User: My starting design is a nanobody against the EthD protein from Hyphomicrobiales.

Target: MIVRMAFFRGTIHPGHEQAFEAFVLERLKPMWLRFPGLRDLSIQFERARDDGAPPIPLVLSMRFDDWGALQHALADPIRMESRAVTAELLTLFDGKVEHHVFEA

Nanobody: QVQLVESGGGLVQAGGSLRLSCAASGSTSIIKFMGWYRQAPGKQRELVAAIFILGFKYYADSVKGRFTLSRDNAKNTVYLQMNSLKPEDTAVYYCNVIFSGEYWGQGTQVTVSS

Structure prediction before any mutation:
């Protein structure tokens, strides 16, 4: 089992939290659901964190059967299309999007 | 120097219509994001409608089907057409615009009488 996670590490522009979350759920989520071989999609918005922890307003997780399935999904045009749309979201965000792949 | 000019607010009877506009001047950049927010007395500011640079539009559930966003890029102006207005739409409406920097209007009052 392979899980690719995107960590949005940084801060949503003050007063834009609602616009940010709406864009994710209504614009990006439908695109992410079209990744081939996707078994599960998780979209989580941070509501609390420990003192001193860096803020991560959004974590996105995509689950695939194996490394081959993940590589196939990342080769699909939908990946680059979703990255281009994510750039619009980043106008409301100061930070980085960091990807990590986990194996169980 | 970027300036936002909000207009179109006022007093209207329930069931009536208003058209808000937000014109941005002093910038040659294209609007990347435009949001209309509103705040009623004693309530938190809420997003009413938004439009992103590639044309995605968001509407709050409370206004879907009644409010329509449109944009005139040549004039750097965004419009909010508000139809079938209800007393609960009474609020100060704020324009928010992102170019290279972020700008907020001073607000325009919308009052809907029953």
């Amino acid at each position: 089992m392979i899980v690719r996670m995107a960590f949005f590490r940084g801060t949503i522009h003050p007063g834009h939290e609602q616009a940010f979350e709406a864009f994710v759920l209504e614009r990006l989520k439908p695109m992410w659901l079209r990744f081939p071989g996707l078994r599960d999609l998780s979209i989580q918005f941070e509501r609390a964190r420990d003192d001193g922890a860096p803020p991560i307003p959004l974590v996105l997780s995509m689950r695939f059967d194996d490394w081959g399935a993940l590589q196939h999904a990342l080769a699909d045009p939908i990946r680059m299309e979703s990255r281009a749309v994510t750039a619009e979201l980043l106008t409301l965000f100061d930070g980085k999007v960091e990807h990590h792949v986990f194996e169980a | 120097q970027v300036q936002l000019v909000e207009s179109g607010g006022g007093l209207v009877q329930a069931g009536g219509s208003l058209r808000l506009s937000c014109a941005a001047s002093g910038s040659t950049s294209i609007i990347k994001f435009m949001g209309w927010y509103r705040q009623a007395p004693g309530k938190q500011r809420e997003l009413v409608a938004a439009i992103f640079i590639l044309g995605f539009k968001y509407y709050a559930d409370s206004v879907k089907g009644r409010f329509t966003l449109s944009r005139d890029n040549a004039k750097n102006t965004v419009y909010l057409q508000m139809n079938s207005l209800k007393p609960e739409d009474t609020a100060v409406y704020y324009c928010n615009v992102i170019f290279s920097g972020e700008y907020w209007g001073q607000g325009t009052q919308v009052t809907v009488s029953s």

How does it sit?

Expert: It has no reliably predicted position on EthD. Every structure and outcome here is computed, and none rests on a binding measurement. Numbering runs sequentially along each chain, without an antibody scheme.

User: Each round changes the best nanobody so far, the incumbent. What does Phe33Leu/Asn96Ser do?

Expert: It underperforms the start in silico. With or without these CDR1 and CDR3 changes, the nanobody has no settled placement, so contacts cannot explain the loss.

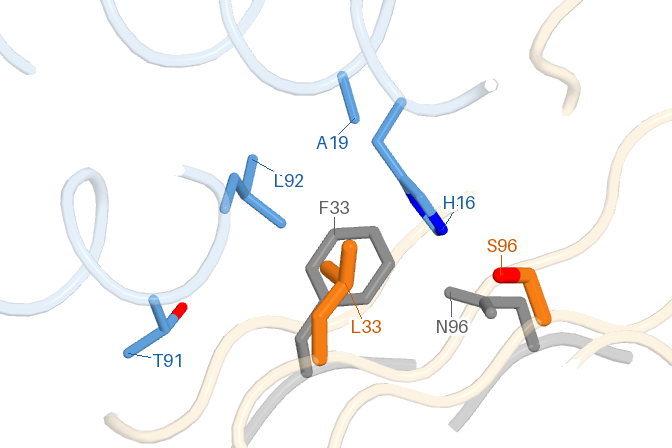
Phe33Leu/Asn96Ser, with old side chains gray, new ones orange, and target His16, Ala19, Thr91 and Leu92 blue. The close-ups each come from a single predicted structure, whose polar contacts are dashed; the text goes by what most predictions agree on, which may be fewer bonds.

User: And Phe33Pro/Lys57Thr?

Expert: This far outperforms the start in silico and becomes the incumbent. A defined pose emerges, with Pro33 against the target's helical Thr91, while Thr57 in CDR2 makes no lasting contact. Proline may stiffen CDR1 usefully, but either change could be responsible.

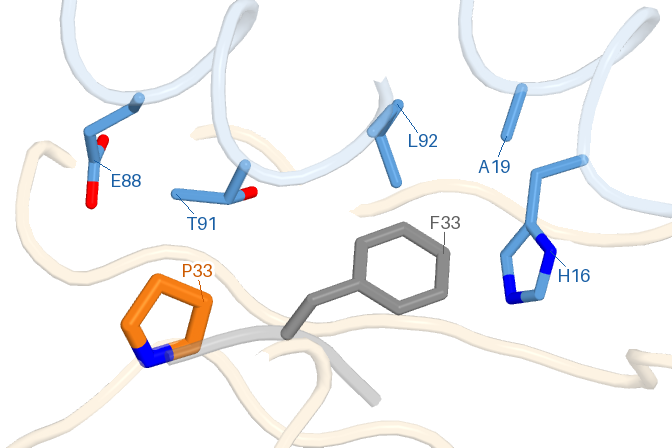
Phe33Pro with target His16, Ala19, Glu88, Thr91 and Leu92.

User: What about Phe99Met?

Expert: It outperforms the incumbent in silico and is carried forward. Phe99 in CDR3 rests on target Thr91, whereas the flexible methionine has no steady partner. Losing that contact does not itself explain the gain.

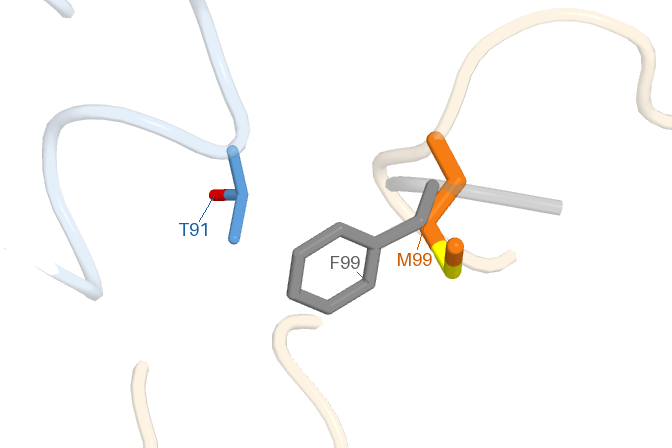
Phe99Met with target Thr91.

User: Leu54Trp/Phe56Tyr?

Expert: The pair underperforms badly in silico. In the incumbent's CDR2, Leu54 nestles against target Ala84, Val85 and Glu88, its backbone hydrogen-bonding to Arg27 and Glu88. Phe56 lies against target Ala22, Phe23, Glu26 and Arg27. The variant has no dependable pose, perhaps because these helical patches leave little room for added bulk.

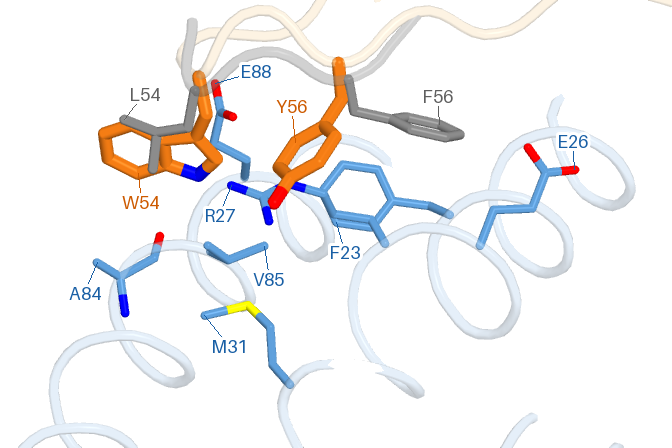
Leu54Trp/Phe56Tyr laid onto the incumbent's pose, with target Phe23, Glu26, Arg27, Ala84, Val85 and Glu88.

User: How does Tyr58Arg/Ser100Lys fare?

Expert: In silico it underperforms by a wide margin. Tyr58 in CDR2 covers target Gln18, Ala19 and Ala22, while Ser100 in CDR3 has no stable contact. Placement becomes uncertain with the two positive charges. Arginine may suit the alanine patch poorly, though the lysine could also matter.

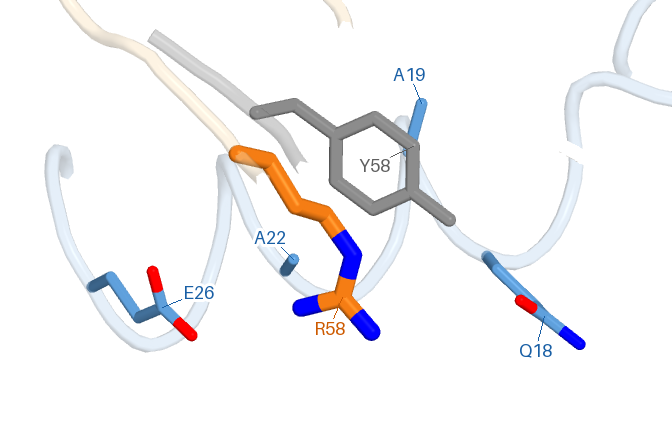
Tyr58Arg with target Gln18, Ala19, Ala22 and Glu26.

User: Phe52Tyr/Ile98Leu?

Expert: It greatly underperforms in silico. Phe52 in CDR2 touches target Phe23, Glu88 and Leu92, and tyrosine loses Leu92. At binder position 98, leucine meets target Leu92 just as isoleucine does. Elsewhere, binder Leu47 leaves target His16, and binder Phe56 leaves target Ala22. A hydroxyl may be unwelcome in this largely nonpolar spot, but its effect is not isolated.

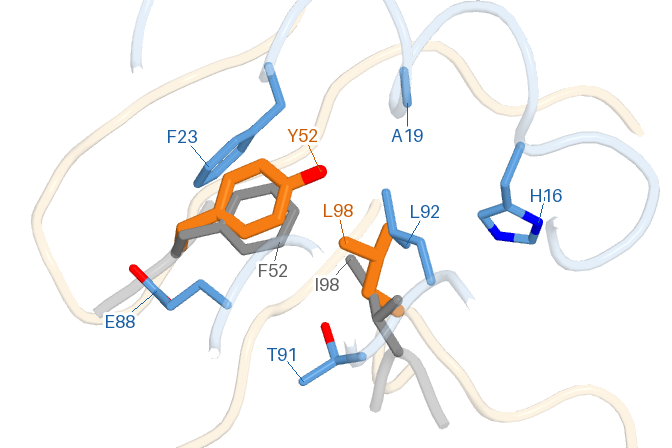
Phe52Tyr/Ile98Leu with target His16, Phe23, Glu88 and Leu92.

User: What happens with Ile98Met?

Expert: It underperforms the incumbent in silico. The longer side chain keeps target Leu92 and also reaches His16 and Ala19, and the pose shifts. The backbones of framework Arg45 and Leu47 gain hydrogen bonds to target Gln18, but binder Pro33 loses target Thr91, and binder Tyr37 loses its hydrogen bond and packing with target His16. The new contacts apparently do not repay those lost.

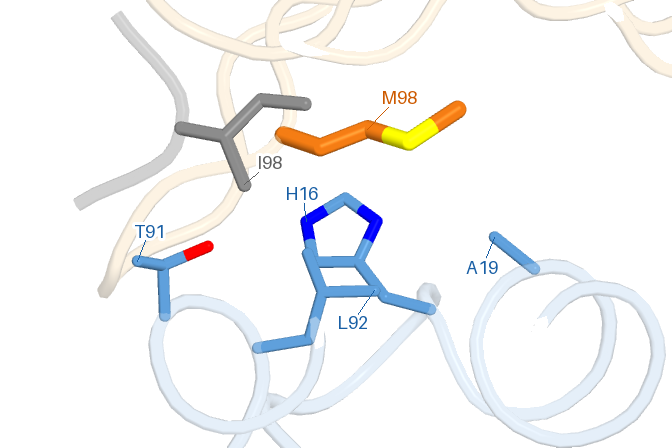
Ile98Met with target His16, Ala19, Thr91 and Leu92.

User: Phe52Leu/Leu54Phe?

Expert: This swap underperforms heavily in silico. No clear pose remains to preserve Phe52's contacts around target Phe23 or Leu54's around target Val85. The composition is unchanged, which suggests that where the ring and the branched chain sit matters.

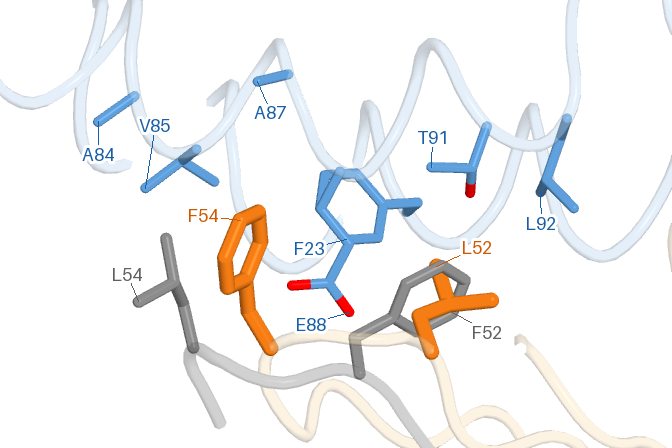
Phe52Leu/Leu54Phe with target Phe23, Ala84, Val85, Glu88 and Leu92.

User: And Thr28Asn/Leu54Gly?

Expert: It underperforms severely in silico, and its placement is unresolved. Thr28 in CDR1 has no regular contact to lose, whereas glycine removes the side chain lying on target Ala84, Val85 and Glu88, making it the likelier cause.

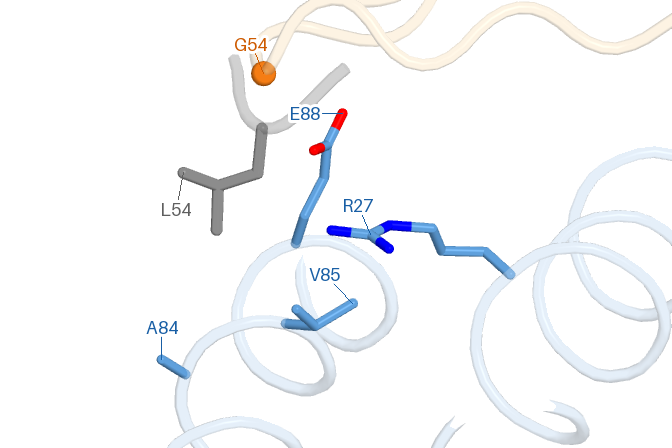
Leu54Gly with target Arg27, Ala84, Val85 and Glu88.

User: What does Ser100Leu do?

Expert: In silico it underperforms sharply. Serine has no steady hold on the target, yet a hydrophobic leucine here leaves the nanobody without a reliable pose. The contacts offer no explanation.

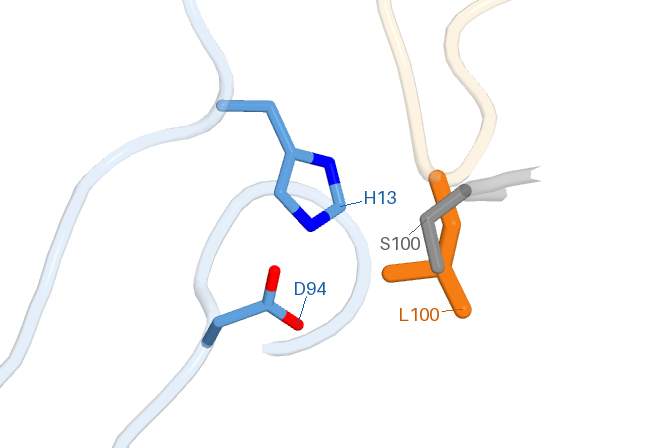
Ser100Leu with target His13 and Asp94.

User: Phe56His/Ile98Val?

Expert: That pair strongly underperforms in silico and cannot be placed with confidence. Histidine offers target Ala22 and Phe23 a smaller, more polar ring, and valine shortens the side chain that meets target Leu92. Either could erode the nonpolar packing.

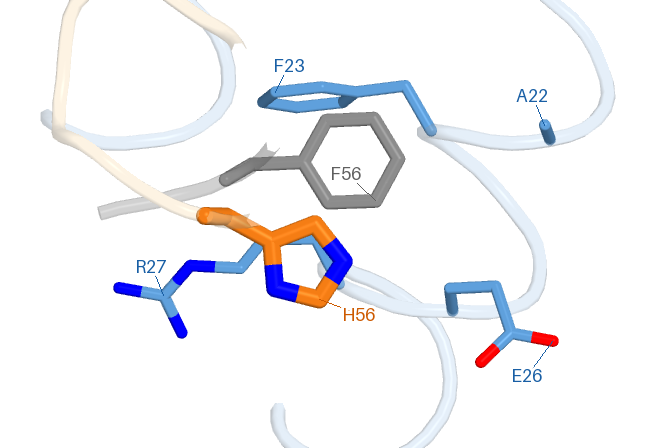
Phe56His with target Ala22, Phe23, Glu26 and Arg27.

User: How about Pro33Arg/Leu54Glu?

Expert: It underperforms by a long way in silico, with no settled pose. Bulky arginine replaces the proline on target Thr91, and glutamate brings negative charge to where leucine meets target Val85 and Glu88. Repulsion from Glu88 is plausible, though not separable from the arginine's effect.

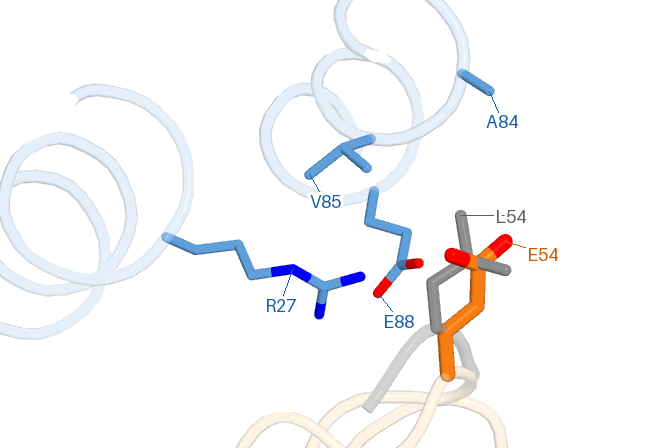
Leu54Glu with target Arg27, Ala84, Val85 and Glu88.

User: Pro33Phe/Phe56Tyr?

Expert: The variant greatly underperforms in silico. The restored Phe33 meets target His16, Ala19 and Leu92 instead of Thr91. Tyr56 keeps target Phe23 and Arg27 and hydrogen-bonds to Glu26, but loses Ala22. The nanobody shifts, gaining contacts such as its Lys32 on target Thr91, while its Tyr37 and Leu47 stop packing against target His16 and its Leu54 leaves target Val85. Either larger side chain might drive the move.

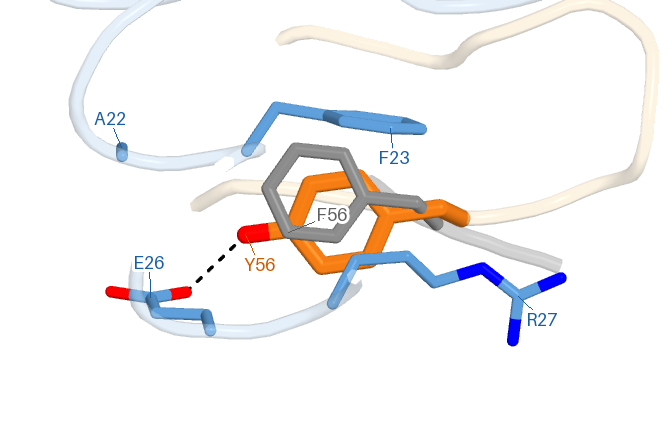
Phe56Tyr with target Ala22, Phe23, Glu26 and Arg27.

User: And Leu54Gly alone?

Expert: It underperforms drastically in silico, so the loss does not require Thr28Asn. Glycine could in principle keep the backbone hydrogen bonds to target Arg27 and Glu88, yet no firm pose survives. Leucine probably both fills the patch at target Ala84 and Val85 and steadies the loop.

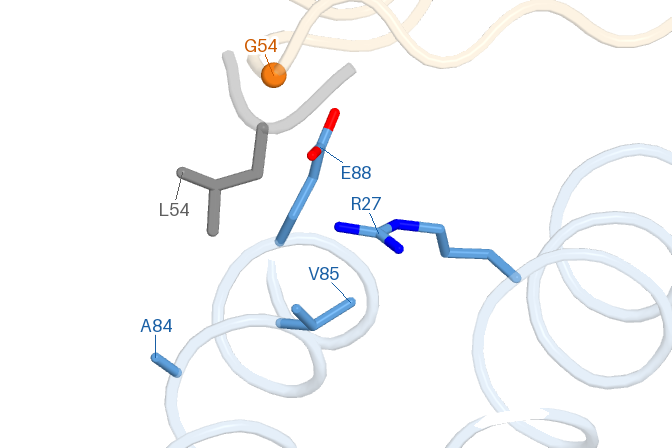
Leu54Gly with target Arg27, Ala84, Val85 and Glu88.

User: What about Tyr58Ser?

Expert: In silico this underperforms by a large margin, and the placement becomes doubtful. Serine retains a hydroxyl but lacks the ring covering target Gln18, Ala19 and Ala22, suggesting that this helix needs tyrosine's reach and flat face.

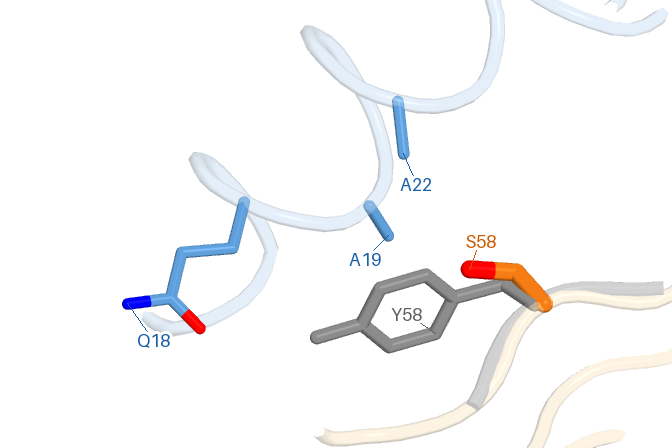
Tyr58Ser laid onto the incumbent's pose, with target Gln18, Ala19 and Ala22.

User: Met99Arg/Ser100Tyr?

Expert: It outperforms the incumbent in silico and is kept. Where Met99 has no steady partner, Arg99 just grazes target His13, Leu90, Thr91 and Phe93. Tyr100, like serine, makes no lasting contact. Such light touches explain little, and neither change can take sole credit.

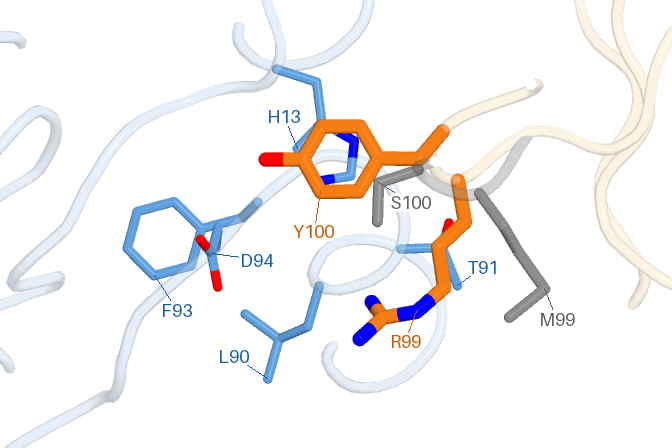
Met99Arg/Ser100Tyr with target His13, Leu90, Thr91, Phe93 and Asp94.

User: Which design is best overall?

Expert: The one carrying Phe33Pro/Lys57Thr/Phe99Arg/Ser100Tyr. It far outperforms the start in silico, and its interface is predicted with moderate confidence.

Its sequence: QVQLVESGGGLVQAGGSLRLSCAASGSTSIIKPMGWYRQAPGKQRELVAAIFILGFTYYADSVKGRFTLSRDNAKNTVYLQMNSLKPEDTAVYYCNVIRYGEYWGQGTQVTVSS

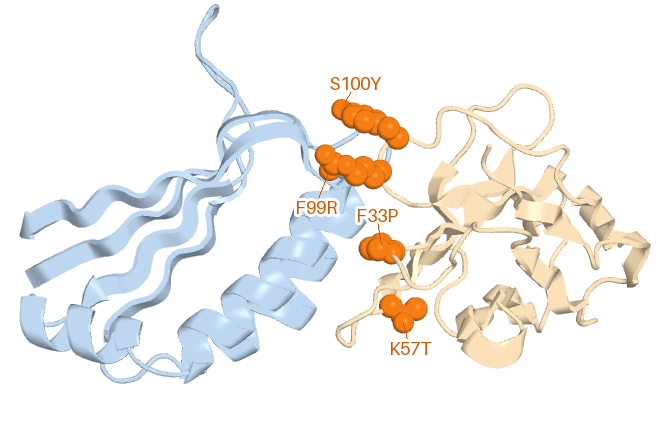
The final complex, with the target pale blue, the nanobody pale orange and side chains that differ from the start as orange spheres.

User: So what does this target want from a binder?

Expert: The predictions favor closely fitted, mostly nonpolar side chains against its helices, led by CDR2. That means phenylalanine at binder positions 52 and 56 around target Phe23, leucine at 54 on target Ala84 and Val85, and tyrosine at 58 over target Ala19 and Ala22, where the final design also hydrogen-bonds to Gln18. The backbones of binder Ile53 and Leu54 bond to target Glu88, and that of Leu54 also to target Arg27.

Around this core, they favor binder Pro33 on target Thr91, binder Ile98 on target Leu92, and framework Tyr37 and Leu47 on target His16. Binder Arg99 and Tyr100 are favored as a pair despite little contact.

They disfavor glycine at binder position 54, serine at 58, methionine at 98 and leucine at 100. Larger or charged residues at 54 and more polar rings at 52 or 56 also look unfavorable, though that evidence comes only from paired changes.